# Reading a Minibinder Against a DUF2750 Domain Protein, Mutation by Mutation

How does a small three-helix protein hold on to its target, and what happens when its side chains change? The target here is a DUF2750 domain-containing protein from Capnocytophaga. All the structures and outcomes that follow are calculated, not measured, so whether any candidate really binds remains unknown.

Target sequence: MQQELLDSYYHFIREVVTTQTVYCLRDVQSEYVAACTSNDFVSQDQEEEVGVFVFWSEKEAAEACQKEEWEEYKVDEIPLSEFMEEWCLDMYQDDIVAGINFSSDLYGYEESALELLKTLIDEVEVQRVSLSFNSFTSLDDLKEYVKENEIE

Starting binder, 68 residues: HNKMSAKMLKRLMEIYEEAQKMTDEELEAELERKRQEYKATKSMKTKFALAMAGLVIRLVLKERKENQ

A model of the two together, with the target as the first chain:
């Protein structure tokens, strides 16, 4: 079970770098993305709940989660560059965790947004994919920014 | 293990109880107000709180629809 979640996580990493597309579930009316509370993370401020935003590597995987509280949500796409430079960084800043490739049980692997970003950067380098960013001049620029924020 | 903090559970239950006192029209208006706030904020923590509150309000509306 834990190995299956980890396998699904690394599948996400490889797939989204290949396609340069991240899927989410988004309520068209509100623009909310699919959210839940973390099973694996606890805030340092004690009793506060850690929030999770959820993402998928395949459209069909996201579609399998259009039920219960997310029944009215629709699949939407986030370009990989936007996911890395905006979502991951902003989520890390605000202590929001990433839920990755949740199954139809609405459960899956959770990861720190900064660790997810670091893993995505490594995979982009492995696959030698070219990405353009709005806030950074290059992948190396983003990588250096991540190193500086890792200490903080 | 699916643990929710006591603070979060209490907060969501308060939203649920208040929503049950509102009409469908009032609930839809509240969802629209939260949508506008969600679009306006850059805070991911605020976006998360709004999304969770929205889920509770939608749950109430869904329960009413299914009981009709």
């Amino acid at each position: 079970m834990q190995q299956e979640l980890l396998d699904s996580y690394y599948h996400f990493i490889r797939e989204v770098v290949t396609t340069q597309t991240v899927y989410c579930l988004r309520d068209v009316q509100s623009e909310y993305v699919a959210a839940c509370t973390s099973n694996d993370f606890v805030s340092q401020d004690q009793e506060e709940e850690v929030g999770v935003f959820v993402f998928w590597s395949e459209k069909e995987a996201a579609e399998a989660c259009q039920k219960e509280e997310w029944e009215e949500y629709k699949v939407d796409e986030i370009p990989l560059s936007e996911f890395m430079e905006e979502w991951c960084l902003d989520m890390y800043q605000d202590d929001i965790v990433a839920g990755i490739n949740f199954s139809s049980d609405l459960y899956g692997y959770e990861e720190s947004a900064l660790e997810l970003l670091k893993t995505l950067i490594d995979e982009v380098e492995v696959q030698r994919v070219s990405l353009s960013f709005n806030s950074f001049t290059s992948l190396d620029d983003l990588k250096e920014y991540v190193k500086e924020n890792e200490i903080e | 293990h699916n643990k929710m903090s006591a603070k979060m559970l209490k907060r969501l239950m308060e939203i649920y109880e208040e929503a049950q006192k509102m009409t469908d029209e009032e609930l839809e208006a509240e969802l629209e107000r939260k949508r506008q706030e969600y679009k306006a904020t850059k805070s991911m923590k605020t976006k998360f709180a709004l999304a969770m509150a929205g889920l509770v309000i939608r749950l109430v509306l869904k329960e009413r629809k299914e009981n009709q």

Look first at how the starting design sits. Helix 3 of the binder does most of the work. Its F48 lies against the target's A35, C36, G51, F53 and I96, while M44 reaches F53, W87, D90, M91 and D94. Further along, R58 forms a salt bridge with the target's D27, and K62 forms one with E71. Helix 2 follows the target loop from Q29 to V33 through R35, Y38 and K39. Helix 1 and the loop before it lie near the target's E49. The surface is thus a greasy patch with many acidic residues around it. This design is the first reference, and each candidate is compared with the reference of its moment.

## K3H

K3 sits in the binder's N-terminal loop, where it only grazes the target's N39 and E49. The mutation puts a histidine there. Could K3H weaken the interaction with the target?

Unlikely; the predicted interaction should stay similar, and the reference stays as it is. H3 does find new neighbours: it lies against C36, L106 and Y107, its side chain hydrogen-bonds N39 and the backbone of L106, and its own backbone bonds T37. Why so much contact brings no predicted gain, the contacts don't say.

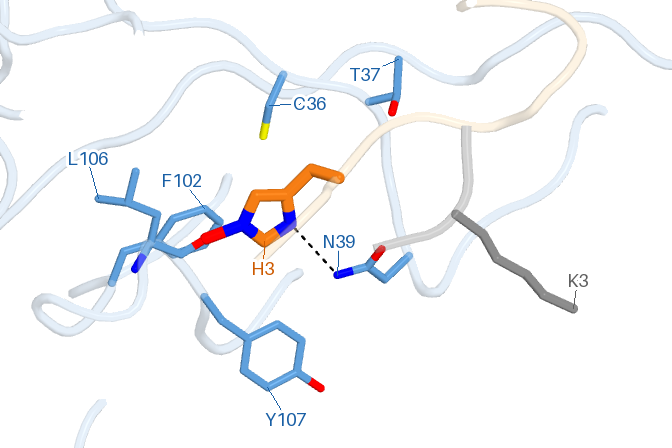
Close-up of K3H near the target's C36, T37, N39, F102, L106 and Y107, with the old side chain in gray, the new one in orange and the target's residues in blue. Dashes in these pictures mark polar contacts in a single prediction; the discussion ignores those that don't recur across predictions.

## R35K

R35, on helix 2, rests on the target's Q29 and S30, and its side chain hydrogen-bonds the backbone of Q29. Lysine is also long and positively charged. Predict the outcome of R35K on complex formation with the target.

It is predicted to leave complex formation unaffected, so the reference stands. K35 repeats the contacts of R35 with Q29 and S30. The likely reason is simple: one long cation replaces another.

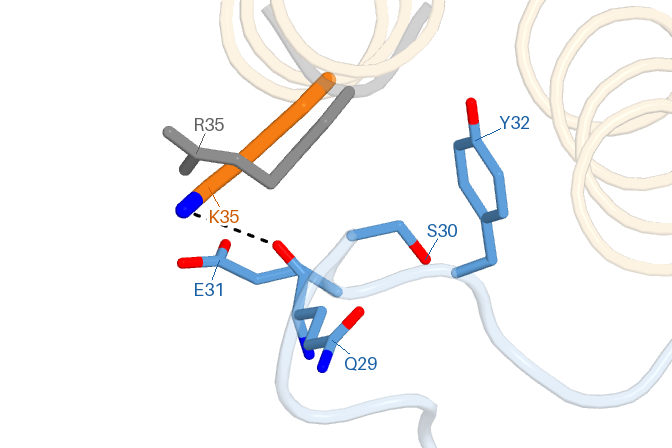
Close-up of R35K beside the target's Q29, S30, E31 and Y32.

## M44R/A51S/R58Y

Three mutations on helix 3 arrive together. M44 fills the space among F53, W87, D90, M91 and D94, and its backbone hydrogen-bonds D94. A51 touches Y32. R58 pairs with D27 and hydrogen-bonds Q29. Rate M44R/A51S/R58Y as positive, negative, or null for affinity.

Negative, most likely, so the prediction leaves the reference in place. The model gives no trustworthy placement for this candidate, and there are no new contacts to read. Putting a charge where M44 met greasy residues, or removing the charge that met D27, may each hurt, but the three mutations can't be separated.

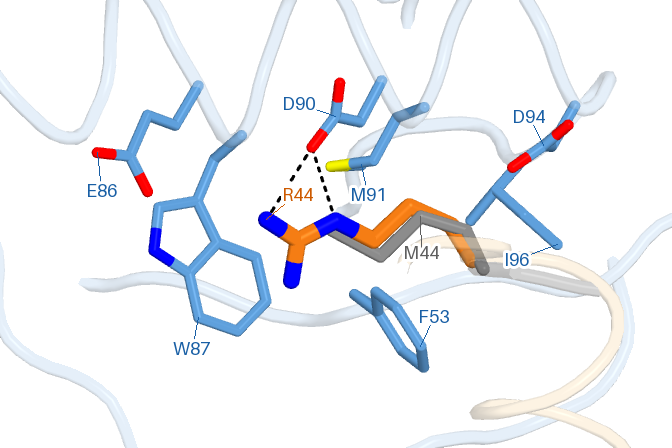
Close-up of M44R by the target's F53, E86, W87, D90, M91, D94 and I96.

## F48M

Now a single mutation at the centre of helix 3. F48 packs against A35, C36, G51, F53 and I96, and methionine is greasy too, but flexible and without a ring. Would F48M be considered an affinity-maturing change?

No, it is predicted to erode affinity, and F48 stays in the reference. Again the model settles on no reliable pose, so the contacts can't explain the drop. Perhaps a flexible chain fills this site less well than a rigid ring.

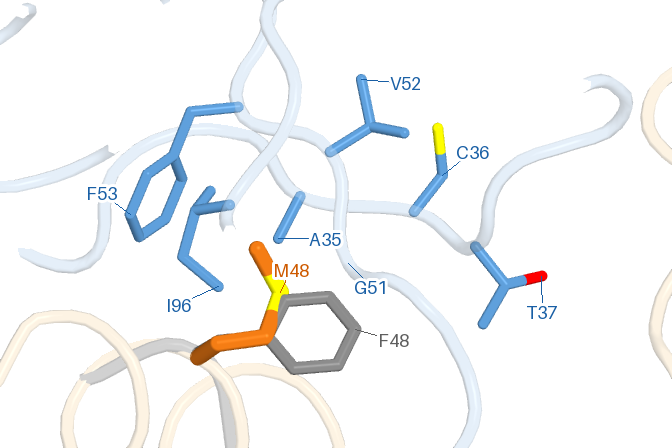
Close-up of F48M among the target's A35, C36, T37, G51, V52, F53 and I96.

## M4R

Back to the N-terminal loop, where M4 has little more than a brush with the target's E49. Arginine brings length and positive charge to an acidic neighbourhood. Could M4R weaken the interaction with the target?

Unlikely; by prediction it should stay similar, and the reference doesn't change. R4 lies against N39 and shows no salt bridge with E49. A charge that finds no partner probably adds little.

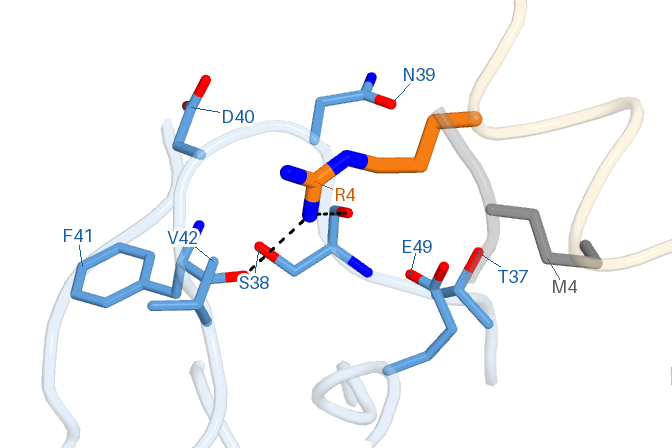
Close-up of M4R around the target's T37, S38, N39, D40, F41, V42 and E49.

## F48M/A51H

Here F48M returns with a second mutation on helix 3. F48 holds its greasy patch of A35, C36, G51, F53 and I96, while A51 is a small residue against Y32. Predict the outcome of F48M/A51H on complex formation with the target.

Complex formation is predicted to be disfavoured, and the reference is kept. No dependable pose emerges. Since F48M alone is also predicted to be worse, the pair tells us little about H51, although a bulkier side chain may crowd the spot where alanine fits.

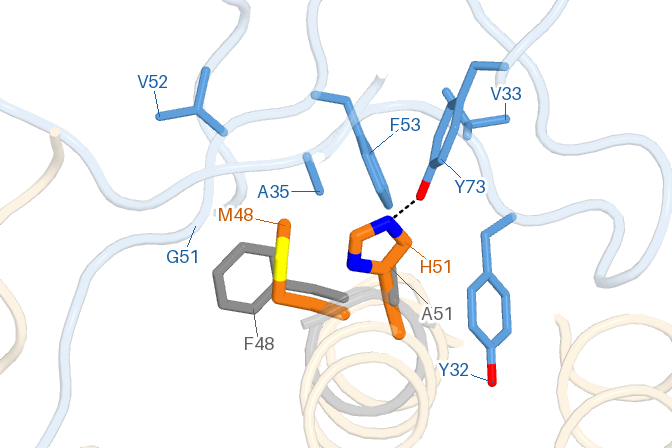
Close-up of F48M/A51H near the target's Y32, V33, A35, G51, V52, F53 and Y73.

## F48A/M52E

What if the ring at 48 is cut down to a methyl group, while M52, one turn further on and touching A35, becomes glutamate? Rate F48A/M52E as positive, negative, or null for affinity.

Null, most likely: the predicted affinity matches that of the reference, which stays. A48 keeps only F53 of the old patch. E52 packs on C36 and hydrogen-bonds T37, and in helix 1 R11 gains a salt bridge with E49. These new polar contacts may offset the lost greasy packing, though the pair doesn't show what either mutation does alone.

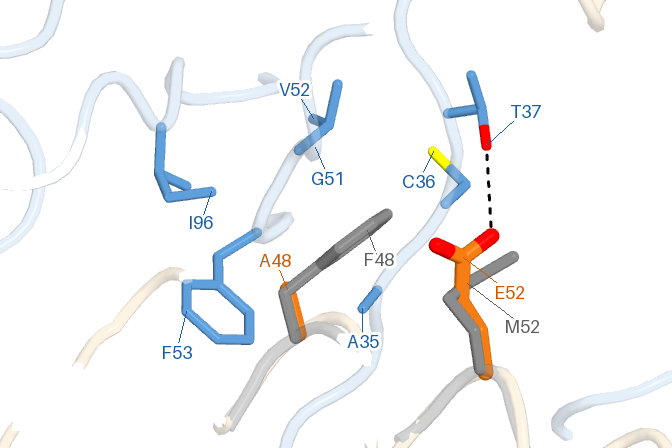
Close-up of F48A/M52E with the target's A35, C36, T37, G51, V52, F53 and I96.

## F48Y/M52S

The same two positions change again. This time F48 keeps its ring and gains a hydroxyl, while M52 gives up its contact with A35 for a short serine. Would F48Y/M52S be considered an affinity-maturing change?

No, predicted affinity stays flat, and the reference carries on unchanged. Y48 keeps the whole patch of F48, touches E49 as well, and hydrogen-bonds T37 and E49. S52 has no lasting contact with the target. The gain at one position may balance the loss at the other, but that is only an inference.

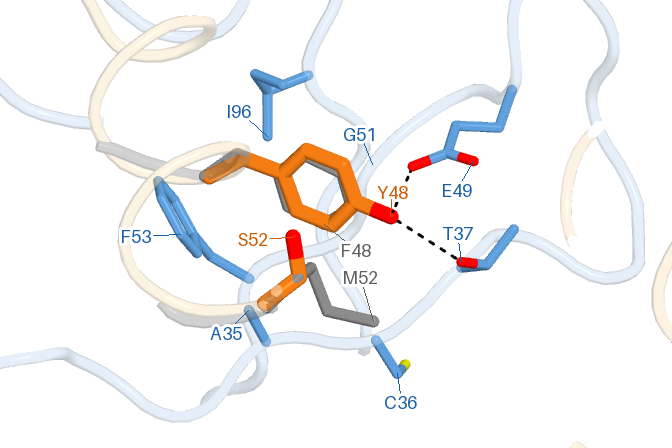
Close-up of F48Y/M52S facing the target's A35, C36, T37, E49, G51, F53 and I96.

## M8F/A51S

M8 lies on helix 1 against the target's E49; A51 touches Y32 from helix 3. One mutation adds an aromatic ring, the other a small hydroxyl. Could M8F/A51S weaken the interaction with the target?

Unlikely; it is predicted to strengthen it, and both mutations enter the reference. F8 now reaches T37 as well as E49, while S51 still rests on Y32. On helix 2, R35 and K39 both gain salt bridges with E31, though L55 loses its touch on Y73. The broader ring may help F8 span two residues, but the credit belongs to the pair.

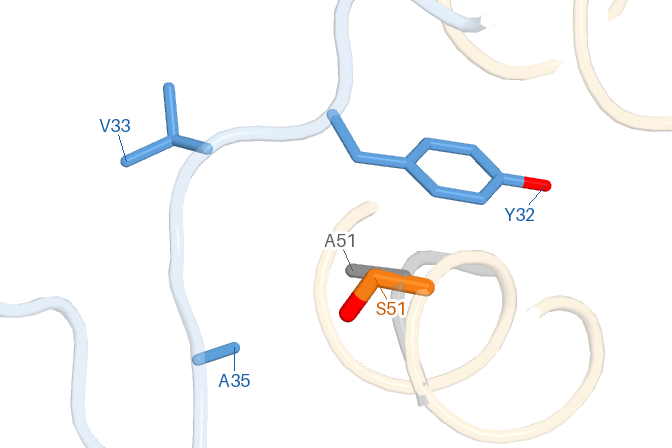
Close-up of A51S near the target's Y32, V33 and A35.

## L55E

In the new reference, L55 on helix 3 packs on the target's E69. Glutamate would set one acid near another. Predict the outcome of L55E on complex formation with the target.

Complex formation is predicted to be strongly favoured, and E55 joins the reference. The new side chain packs on Y32 and Y73 and hydrogen-bonds Y73. Leucine can't make such a bond, so a polar partner for the tyrosine is the likely benefit, evidently worth more than any repulsion from E69.

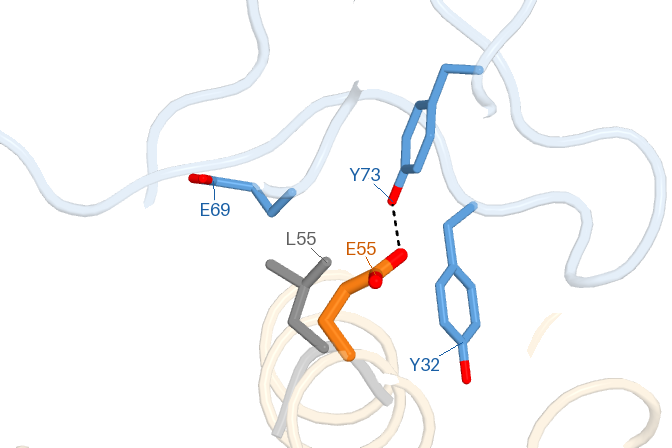
Close-up of L55E beside the target's Y32, E69 and Y73.

## N2H/R35K

N2, in the N-terminal loop, makes only slight contact with C36, T37 and N39. R35 packs on S30 and now pairs with E31. Rate N2H/R35K as positive, negative, or null for affinity.

Null, most likely, so the reference holds by prediction. H2 packs on C36, F102 and Y107, and its side chain hydrogen-bonds the backbones of T37 and L106. K35 touches Q29, S30 and E31 but loses the salt bridge. The richer contacts of H2 may be offset by that loss; the pair can't settle it.

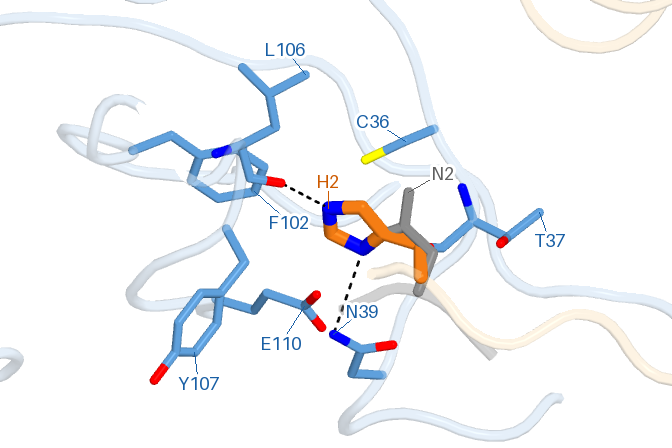
Close-up of N2H among the target's C36, T37, N39, F102, L106, Y107 and E110.

## M4Y/R11E/R35N

Three mutations again. M4 in the loop packs on T37, R11 on helix 1 has no lasting contact, and R35 on helix 2 packs on S30 and pairs with E31. Would M4Y/R11E/R35N be considered an affinity-maturing change?

Yes, it is predicted to mature affinity, and all three mutations are carried forward. Y4 packs on C36 and E69 and hydrogen-bonds E69. N35 packs on S30 and Y32 and hydrogen-bonds Y32, while E11 still touches nothing steadily. Tyrosine offers both a ring and a polar group, which may suit this mixed site, but the three mutations share the credit.

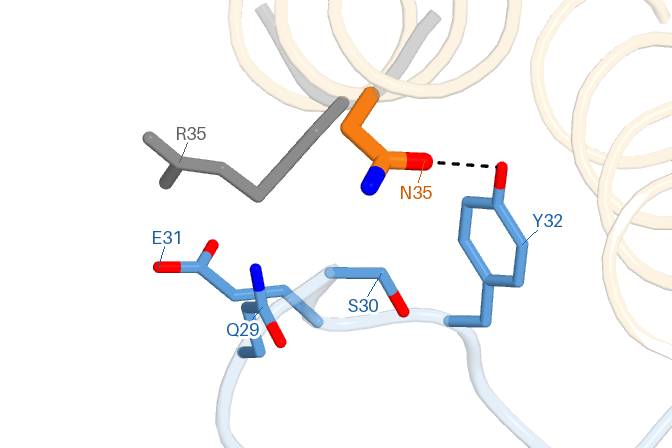
Close-up of R35N by the target's Q29, S30, E31 and Y32.

## E55Q

E55 touches Y32, E69 and Y73 and hydrogen-bonds Y73. Glutamine has nearly the same shape and stays polar, but carries no charge. Could E55Q weaken the interaction with the target?

Yes, it likely weakens it, by prediction, and E55 stays in the reference. Q55 swaps partners, hydrogen-bonding W70 and the backbone of A35, and the whole pose shifts. At the N-terminus, H1 and K3 lose contacts with the target. The missing charge probably matters, though the shift blurs the cause.

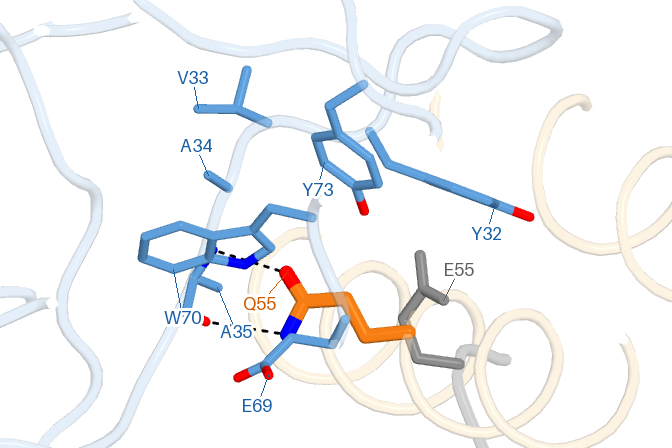
Close-up of E55Q around the target's Y32, V33, A34, A35, E69, W70 and Y73.

## S5T

S5 closes the N-terminal loop. Its backbone hydrogen-bonds T37 and its side chain hydrogen-bonds E49. Threonine keeps the hydroxyl and adds a methyl group. Predict the outcome of S5T on complex formation with the target.

Complex formation is predicted to be favoured, and T5 enters the reference. Both hydrogen bonds remain, and T5 now also packs on E49. On helix 3, K45 gains contact with D94. The extra methyl is the likely source of the added packing.

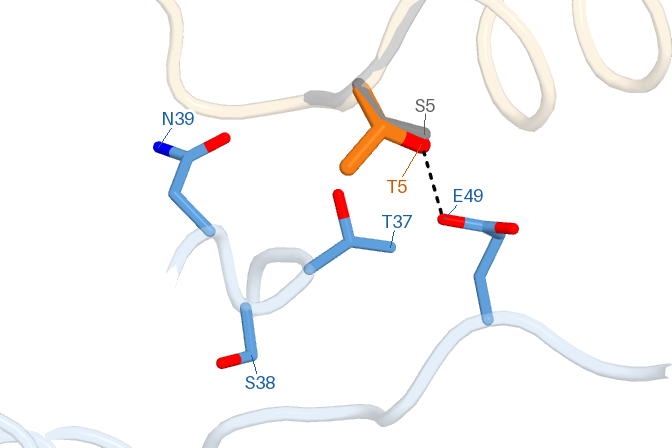
Close-up of S5T near the target's T37, S38, N39 and E49.

## K3H/Y4M

By now K3 is busy: it packs on C36, W70 and L106, forms salt bridges with E68 and E69, and bonds T37 through its backbone. Y4 packs on C36 and E69 and hydrogen-bonds E69. Rate K3H/Y4M as positive, negative, or null for affinity.

Negative, most likely, so the prediction keeps K3 and Y4 in the reference. H3 retains only backbone hydrogen bonds, to T37 and N39, and M4 packs on T37 alone. Lost packing and lost polar contacts with the acids may both contribute, and the pair doesn't divide the blame.

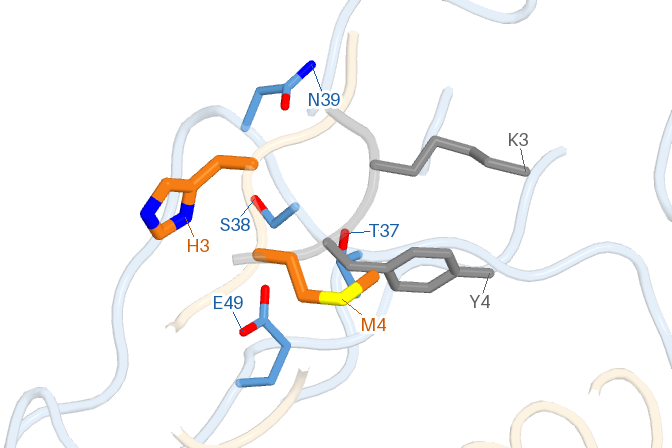
Close-up of K3H/Y4M with the target's T37, S38, N39 and E49.

## K3L

Does position 3 need its charge? Leucine tests this by removing the means to pair with E68 and E69, while staying greasy enough for C36, W70 and L106. Would K3L be considered an affinity-maturing change?

No, predicted affinity stays flat, and K3 remains in the reference. L3 packs on C36, E69, W70 and L106 and keeps the backbone bonds to T37. Greasy packing may make up for the missing salt bridges.

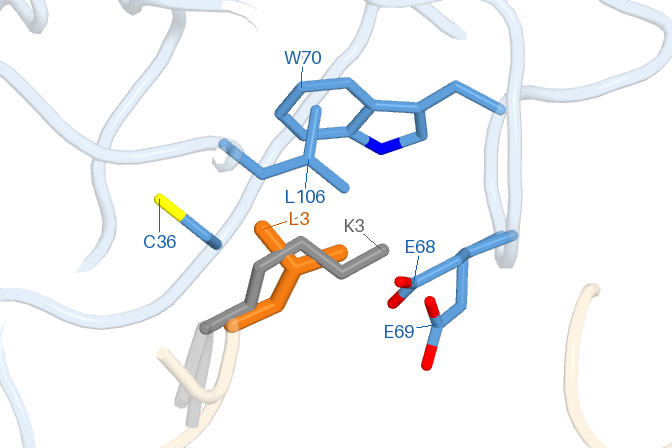
Close-up of K3L beside the target's C36, E68, E69, W70 and L106.

## F8Y

F8 packs on T37 and E49 from helix 1. Tyrosine keeps the ring and adds a hydroxyl. Could F8Y weaken the interaction with the target?

Yes, it likely weakens it, by prediction, and F8 stays. Yet Y8 packs on the same two residues, so the contacts don't explain the drop. A hydroxyl without a hydrogen-bonding partner may carry a cost.

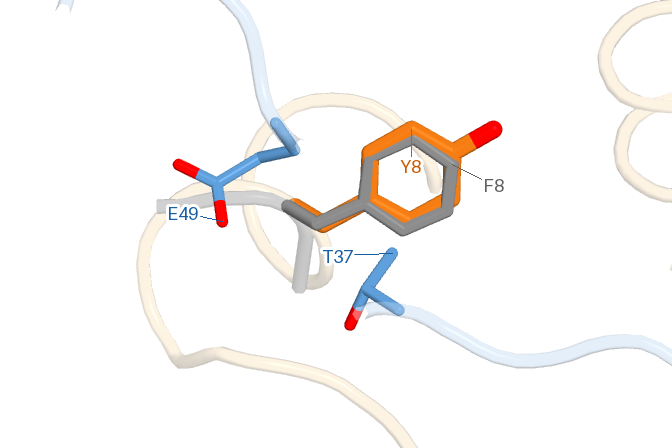
Close-up of F8Y against the target's T37 and E49.

## The design that remains

The last reference is the overall best. It carries M4Y, S5T, M8F, R11E, R35N, A51S and L55E, and it is predicted to bind far better than the starting design.

Final binder: HNKYTAKFLKELMEIYEEAQKMTDEELEAELERKNQEYKATKSMKTKFALSMAGEVIRLVLKERKENQ

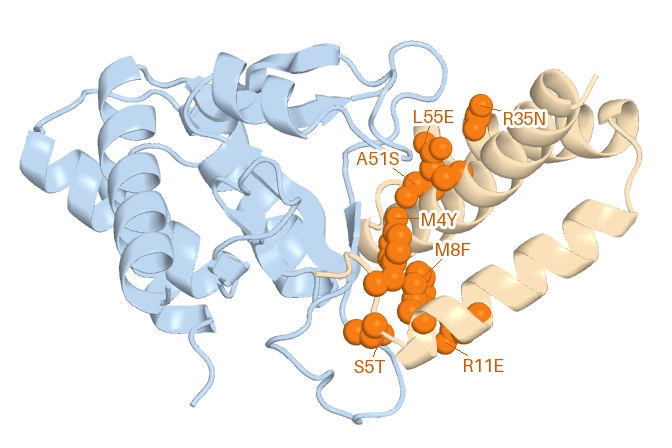
The whole final complex, with the target in pale blue, the binder in pale orange and the side chains that differ from the start as orange spheres.

## What this target wants from a binder

What do the predictions favor? At the centre of helix 3, they favor greasy side chains: M44 against F53, W87 and M91, and F48 against A35, C36, F53 and I96. Methionine at 48 is predicted to be worse, while alanine and tyrosine hold level when 52 changes too, so the ring helps but isn't a strict rule. Arginine at 44 is a risk, though it was tried only alongside other mutations.

Position 55 gives the clearest lesson. It favors glutamate, which meets Y73; leucine and glutamine are both predicted to be worse. Nearby, position 51 accepts a small residue against Y32, and the case against histidine is clouded by its partner mutation.

On helix 1, position 8 favors phenylalanine over tyrosine. In the loop before it, threonine suits position 5, next to E49. Tyrosine at 4 looks useful beside C36 and E69, though it was never tested alone. Position 3 tolerates lysine or leucine, so packing there may matter more than charge.

On helix 2, position 35 takes arginine, lysine or asparagine, all polar, near S30 and Y32. Positive charges have natural partners in the target's acids, as R58 shows with D27 and K7 with E49. But a charge needs a partner within reach, and contacts alone, however many, don't guarantee a better prediction.